Designing a nanobody against a RelE/StbE family toxin

The target is a Methanobacterium mRNA interferase toxin of the RelE/StbE family, part of a type II toxin-antitoxin system. Every structure and binding effect described here comes from computation rather than measurement.

Target sequence: MTFFLDVSDEAKHRLRKLKKKDPELTKRILKKFDLIIKNPYHYEVLKGDLHDARKAPVGDKYRIIFDIHEDEKSVIILLFGHRKDIYTKNELFKAFQKSKKRR

Starting nanobody: QVQLQESGGGLVQPGGSLRLSCAASGDVSSIRSVGWYRQSPGKQRELVATILDNGIPIHVYSVKGRFTISRENAKNAWYLQMNSLKPEDTGVYYCHAALSISDHSWGQGTQVTVSS

Folding the sequences together gives this model.
């Protein structure tokens, strides 16, 4: 069974903005969501403050950060952004803390 | 609790079209997303498309360009427009609502058969 897809409020807000600015990048990001839920454990595990969250590439420049809730068979998309600055975004840590509390 | 009822399935020839409907009742304001899953004989139930509560649709790659998920907020109804149907699209299609990561509702399913 494919994992259920959930998307954080922070990621939903960012998707709405991105859809207006760059619809082609948005399509690529949404396509990656499909790939992630089919095999979420394939992707690299993060360490440190984001430990157990995972990252998936979208081209060379962008990353999707997500969390797996195995018991609920759910993937929560936490945030996406440019690889050079996504890991310092307050939105990401907010989404991650919400995801951990949902467990 | 949310109750879901699918309709619109049937028998269609390859290349044909169908429109599935999902009507929700109960605590519909709590729904975070609605999607369609399908199950072919001998296979696992798989996601086809989902629409988030902010209106953004997500379609799996195998149906992109052929299927379109949409919603009609005034009627608490969601639709799956299925065009260019292929025999491999045959299966039972289930409406699914997520209220939280642990709180999900399923419809009873509607059969779609694509055959000559």
């Amino acid at each position: 069974m494919t994992f259920f897809l959930d998307v954080s409020d922070e990621a939903k807000h960012r998707l709405r903005k991105l859809k207006k600015k760059d619809p082609e990048l948005t399509k690529r990001i949404l396509k990656k969501f499909d790939l992630i839920i089919k095999n979420p454990y394939h992707y690299e595990v993060l360490k440190g403050d984001l430990h157990d969250a995972r990252k998936a590439p979208v081209g060379d420049k962008y990353r999707i950060i997500f969390d797996i809730h195995e018991d609920e068979k759910s993937v929560i998309i936490l945030l996406f952004g440019h690889r050079k600055d996504i890991y310092t975004k307050n939105e990401l840590f907010k989404a991650f803390q919400k995801s951990k509390k949902r467990r | 609790q949310v109750q879901l009822q699918e309709s619109g399935g049937g028998l269609v020839q390859p290349g044909g079209s169908l429109r599935l409907s999902c009507a929700a009742s109960g605590d519909v304001s709590s729904i975070r997303s609605v999607g369609w899953y399908r199950q072919s004989p001998g296979k696992q139930r798989e996601l086809v498309a989902t629409i988030l509560d902010n209106g953004i649709p997500i379609h799996v790659y195998s149906v992109k360009g052929r299927f379109t998920i949409s919603r009609e907020n005034a009627k608490n109804a969601w639709y799956l427009q299925m065009n260019s149907l292929k025999p491999e699209d045959t299966g039972v299609y289930y409406c699914h609502a997520a209220l939280s990561i642990s709180d999900h509702s399923w419809g009873q399913g509607t059969q779609v058969t694509v055959s000559s």

The target site combines a strand carrying F4, L5, D6 and V7 with helical stretches from D9 to K19 and from T26 to I37. At the start, the binder's CDR2 loop lies against V7 and these helices, CDR1 approaches D6 and D9, and CDR3 and the framework surround F4. Binder I101 reaches a further target patch that includes H69, S74 and I76.

Residues are numbered sequentially along each chain, not by an antibody scheme. Each round alters the working design, meaning the best so far, and is compared with it.

Problem: Round 1 makes the substitution H104Q in CDR3. What happens when an amide replaces the ring?

Solution: The variant ranks far lower. Glutamine touches target F4, as histidine does, and adds a hydrogen bond to the backbone of target E72, but binder I101 loses contact with H69 and E72. The new bond may come at the expense of neighbouring packing. H104 stays.

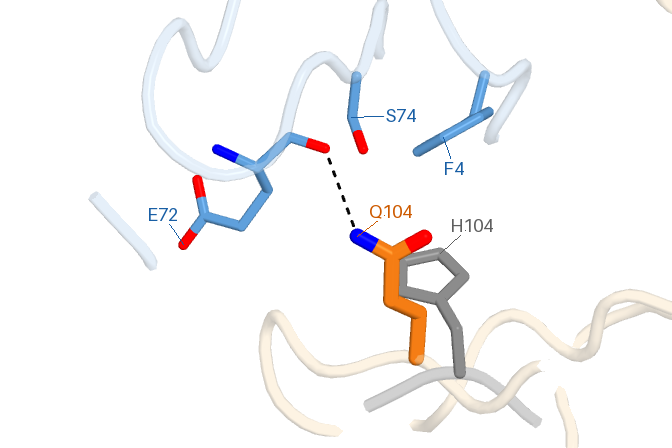
H104Q beside target F4, E72 and S74, with the old side chain in gray, the new one in orange and target residues in blue. In every panel, a dashed line is a polar contact in that particular model; a bond that most other predictions lack is treated as absent in the text.

Problem: Round 2 tries N54K in CDR2. How does a longer, positive side chain fare?

Solution: It is predicted to weaken binding greatly. Asparagine rests against target K12, hydrogen-bonds to its backbone and uses its own backbone to bond with R16. Lysine holds no stable contact, plausibly because both target residues are also positive. N54 is retained.

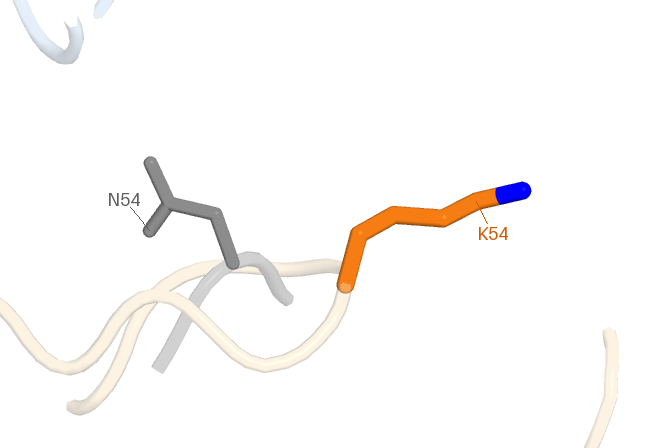
N54K, with the old binder laid onto the new pose and no target residue near enough to draw.

Problem: Round 3 combines I56F + A98R, in CDR2 and CDR3. What do these larger side chains do?

Solution: The pair ranks higher and enters the working design. Where isoleucine touches only target L15, phenylalanine spreads across L15, R16, K19 and L30. Alanine has no lasting contact, whereas arginine meets target F4, forms a salt bridge with D6 and hydrogen-bonds to S74. Binder N54 gives up its bond to the K12 backbone. Broader coverage probably helps, but neither substitution can be credited alone.

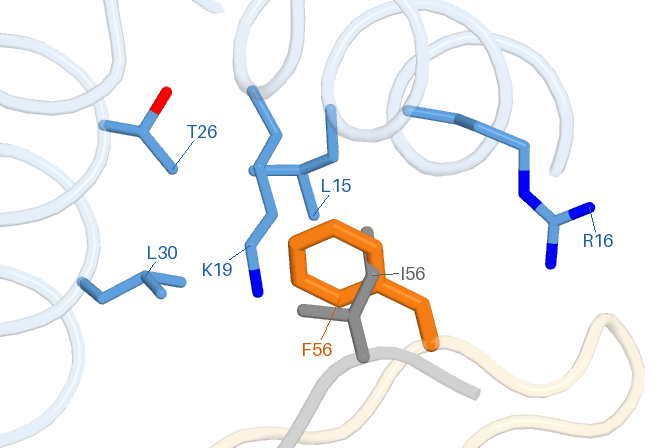
I56F among target L15, R16, K19, T26 and L30.

Problem: Round 4 introduces L52S in CDR2. What follows from a small, polar residue here?

Solution: The design ranks much lower, and L52 stays. Leucine sits against target V7 and K12, while the serine variant cannot be placed reliably on the target. Lost hydrophobic packing is a likely cause, though there is no dependable pose to confirm it.

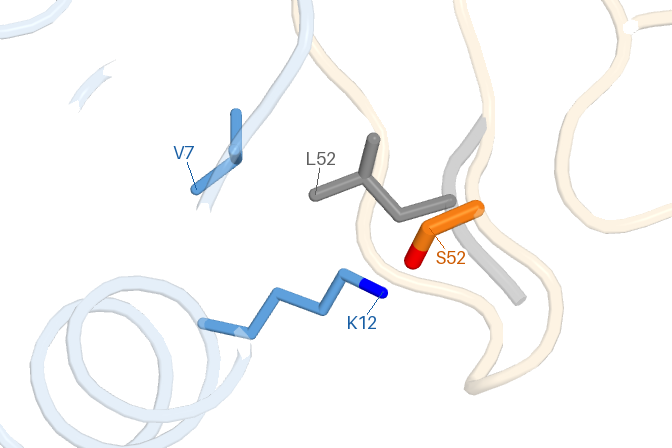
L52S near target V7 and K12, with the variant laid onto the earlier design's pose.

Problem: Round 5 puts an acid into CDR2 with G55D. How does the ranking respond?

Solution: The variant ranks lower and is dropped. Glycine only grazes target R16, and aspartate forms a salt bridge with it. However, binder N54 loses its backbone bond to R16, F56 trades K19 for K12, and D53 comes near the like-charged target D9. The loop may need glycine's flexibility to sit well.

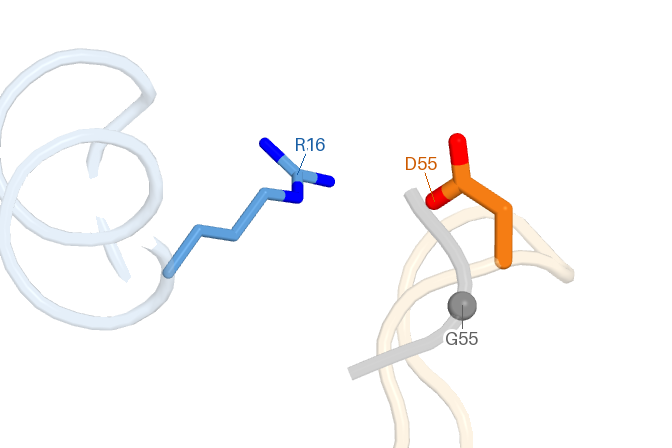
G55D next to target R16.

Problem: Round 6 tests N54R. How does arginine do at this CDR2 position?

Solution: Binding is predicted to weaken sharply, so N54 remains. Asparagine's contact with target K12 and backbone bond to R16 give way to a faint brush with R16. Binder F56 also loses K19 and L30, and R98 its salt bridge to D6. As with lysine, a long positive side chain seems ill suited to this basic patch.

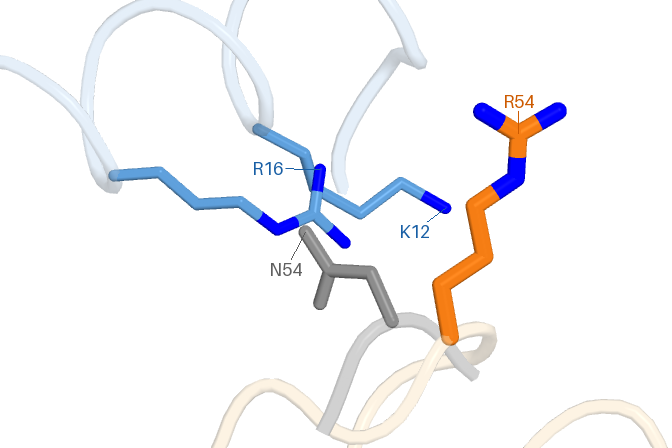
N54R alongside target K12 and R16.

Problem: Round 7 pairs L52F + H104Q, in CDR2 and CDR3. What is their joint effect?

Solution: Together they rank far lower, and neither is kept. Phenylalanine preserves leucine's contacts with target V7 and K12. Glutamine only skims F4 and E72, where histidine lies against F4, and binder R98 loses its bridge to D6. H104Q is unfavorable alone in round 1, but this pairing cannot apportion the loss.

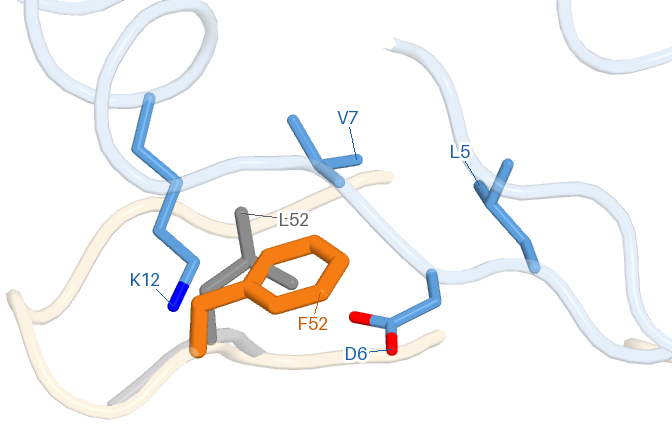
L52F, from the paired substitutions, with target L5, D6, V7 and K12.

Problem: Round 8 makes L52F by itself. What does the ring do with H104 left in place?

Solution: This variant also ranks far lower. Contacts with target V7 and K12 persist, and the bridge from binder R98 to D6 again disappears, which explains the drop only partly at best. Taken with serine, the result suggests that the position needs leucine's size and shape. L52 is kept.

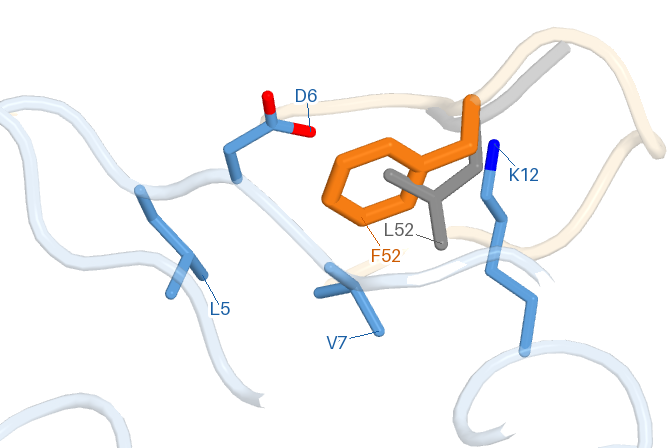
L52F alone, with target L5, D6, V7 and K12.

Problem: Round 9 brings T50W into CDR2. What comes of adding this much bulk?

Solution: The prediction is for much weaker binding. Threonine makes only marginal contact with target L5, and the tryptophan variant has no trustworthy bound position. There may be too little room for so large a ring. T50 stays.

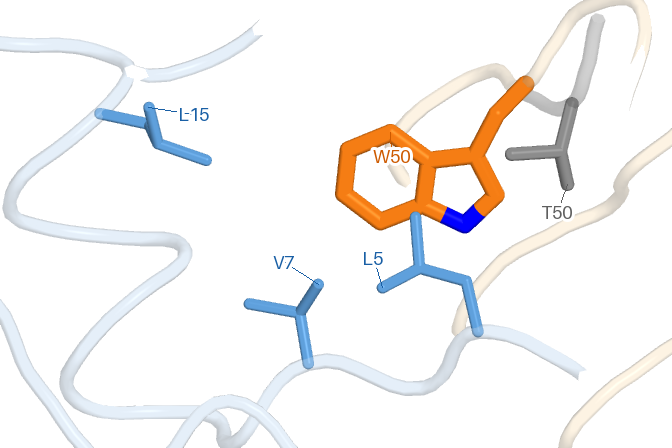
T50W near target L5, V7 and L15.

Problem: Round 10 turns to CDR1 with R32W. How does tryptophan compare with arginine?

Solution: It ranks far lower and is set aside. Arginine forms a salt bridge with target D9, although it also lies near the positive K12. Tryptophan touches only R102. Losing the polar link to the target's acidic residues probably outweighs any relief from repulsion.

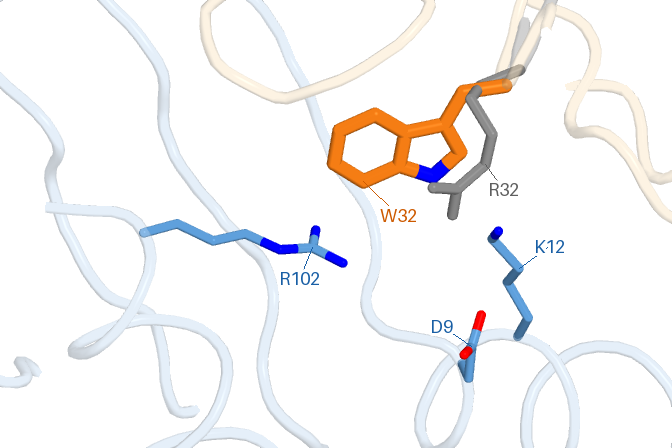
R32W with target D9, K12 and R102.

Problem: Round 11 swaps isomers in CDR2 with I58L. What does moving a methyl branch do?

Solution: It is predicted to weaken binding substantially. Isoleucine nestles among target L5, L30 and F33, while leucine reaches only L30, and binder R98 loses its bridge to D6. This hydrophobic pocket appears to select for shape, so I58 remains.

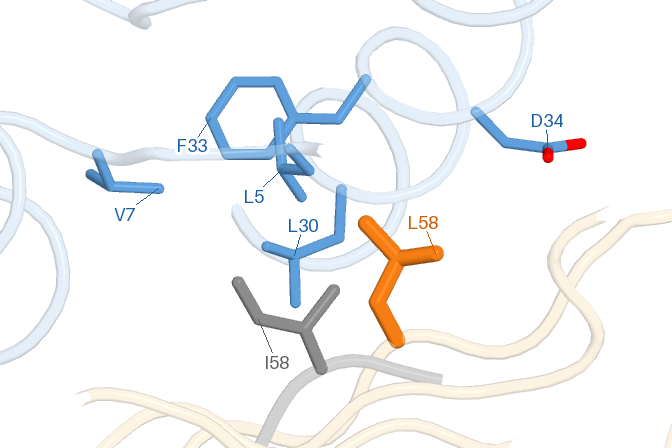
I58L amid target L5, V7, L30, F33 and D34.

Problem: Round 12 tries R32Y. What does a ring bearing a hydroxyl offer CDR1?

Solution: The ranking is essentially unchanged, and the working design keeps R32. Tyrosine gives up the salt bridge to target D9 and the like-charge approach to K12, and instead lies against D6 and hydrogen-bonds to it. Unlike tryptophan, it still engages an acidic residue, which may be why it is tolerated.

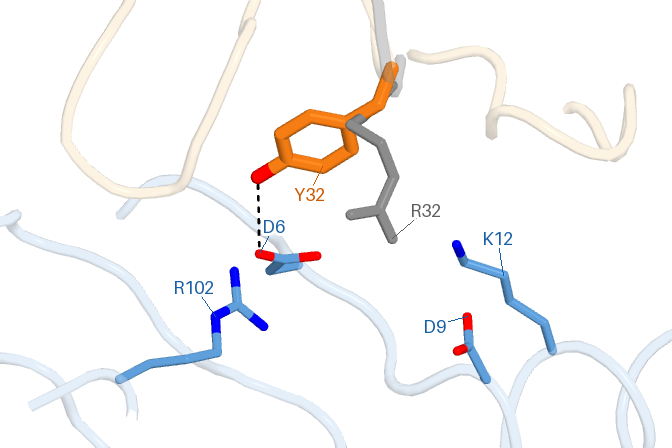
R32Y with target D6, D9, K12 and R102.

Problem: Round 13 makes F56D in CDR2. How does a small acid compare with the aromatic ring?

Solution: It ranks much lower, so F56 stays. Aspartate forms a salt bridge with target R16 but abandons the ring's packing across L15, R16, K19 and L30. Binder N54 also loses its backbone bond to R16. Charge pairing appears a poor exchange for covering this surface.

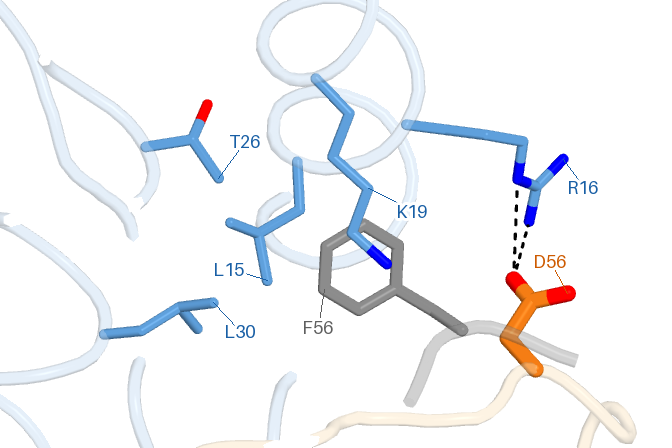
F56D facing target L15, R16, K19, T26 and L30.

Problem: Round 14 places L99K in CDR3. What happens when a hydrophobic residue becomes charged?

Solution: The substitution is predicted to strengthen binding, and K99 joins the working design. Neither leucine nor lysine makes stable contact with the target, so the contacts do not explain the gain.

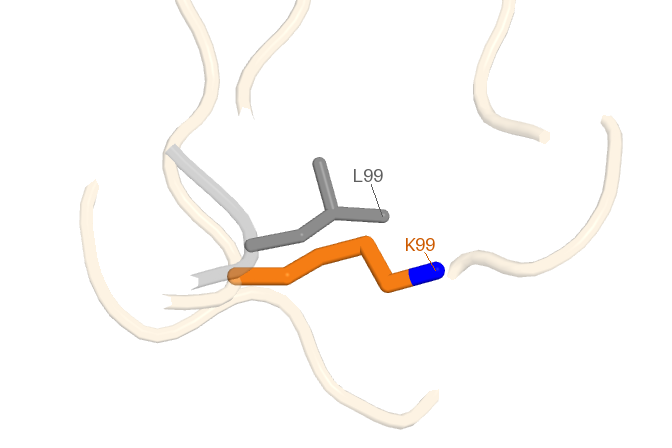
L99K, with no target residue within drawing range.

Problem: Round 15 tests N54S in CDR2. How does a shorter, neutral side chain perform?

Solution: Serine ranks far lower and is not adopted. It scarcely reaches target R16, losing asparagine's backbone bond there and its contact with K12. Positive charge therefore cannot explain every loss at this position. Asparagine's particular shape and hydrogen bonding probably help seat the loop.

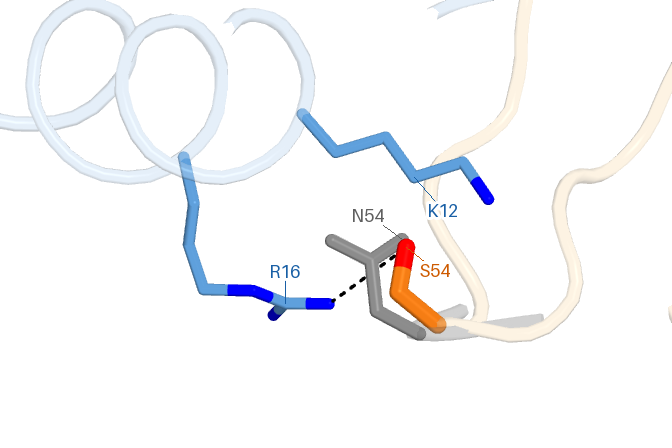
N54S beside target K12 and R16.

Problem: Round 16 tries F56L. What does an aliphatic side chain do in the ring's place?

Solution: Predicted binding weakens greatly, and F56 is retained. Leucine still meets target L15 and L30 but misses R16 and K19. Together with aspartate, this suggests a need for a broad face that covers both the leucines and the long basic side chains.

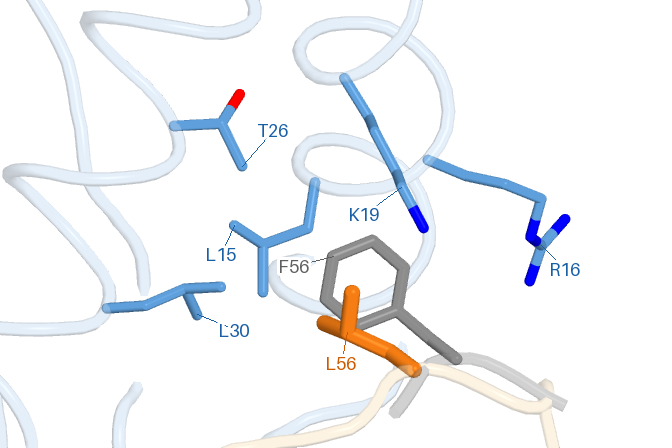
F56L among target L15, R16, K19, T26 and L30.

Problem: Round 17 makes R98L in CDR3. What is the effect of removing this charge?

Solution: The variant ranks higher and becomes the working design. By this stage arginine touches target F4 and hydrogen-bonds to S74, with no steady bridge to D6. Leucine simply rests against D6. A compact side chain may fit more easily, though the contacts give no clear reason. The result cautions against blaming earlier losses solely on the missing R98 salt bridge.

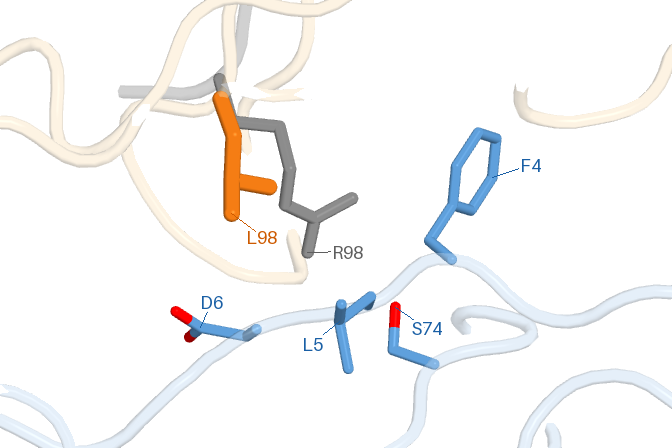
R98L near target F4, L5, D6 and S74.

The best design overall carries I56F + A98L + L99K relative to the start. It ranks far higher than the starting nanobody, and its interface is predicted with confidence.

Final nanobody: QVQLQESGGGLVQPGGSLRLSCAASGDVSSIRSVGWYRQSPGKQRELVATILDNGFPIHVYSVKGRFTISRENAKNAWYLQMNSLKPEDTGVYYCHALKSISDHSWGQGTQVTVSS

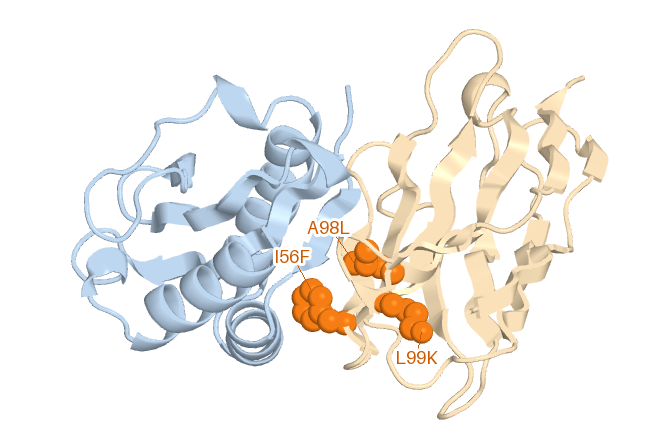
The final complex, with the target in pale blue, the binder in pale orange and side chains that differ from the start as orange spheres.

For this target, the predictions favor a closely fitted CDR2. Binder L52 supplies a medium hydrophobic side chain for target V7 and K12, F56 an aromatic face for L15, R16, K19 and L30, and I58 the branching that suits L5, L30 and F33. Asparagine at 54 and glycine at 55 are preferred beside the basic helix.

Elsewhere, they favor a polar partner for target D6 or D9 at binder position 32, either arginine or tyrosine, along with leucine at 98, lysine at 99 and histidine at 104. Binder Y37, H96 and W106 against F4, D53 against K12, and I101 against the patch around I76 also contribute contacts, but remain untested by substitution.

The predictions disfavor tryptophan at 32 or 50, serine or phenylalanine at 52, long positive residues or serine at 54, leucine at 56 or 58, and acids at 55 or 56, where a new salt bridge comes at the cost of existing contacts.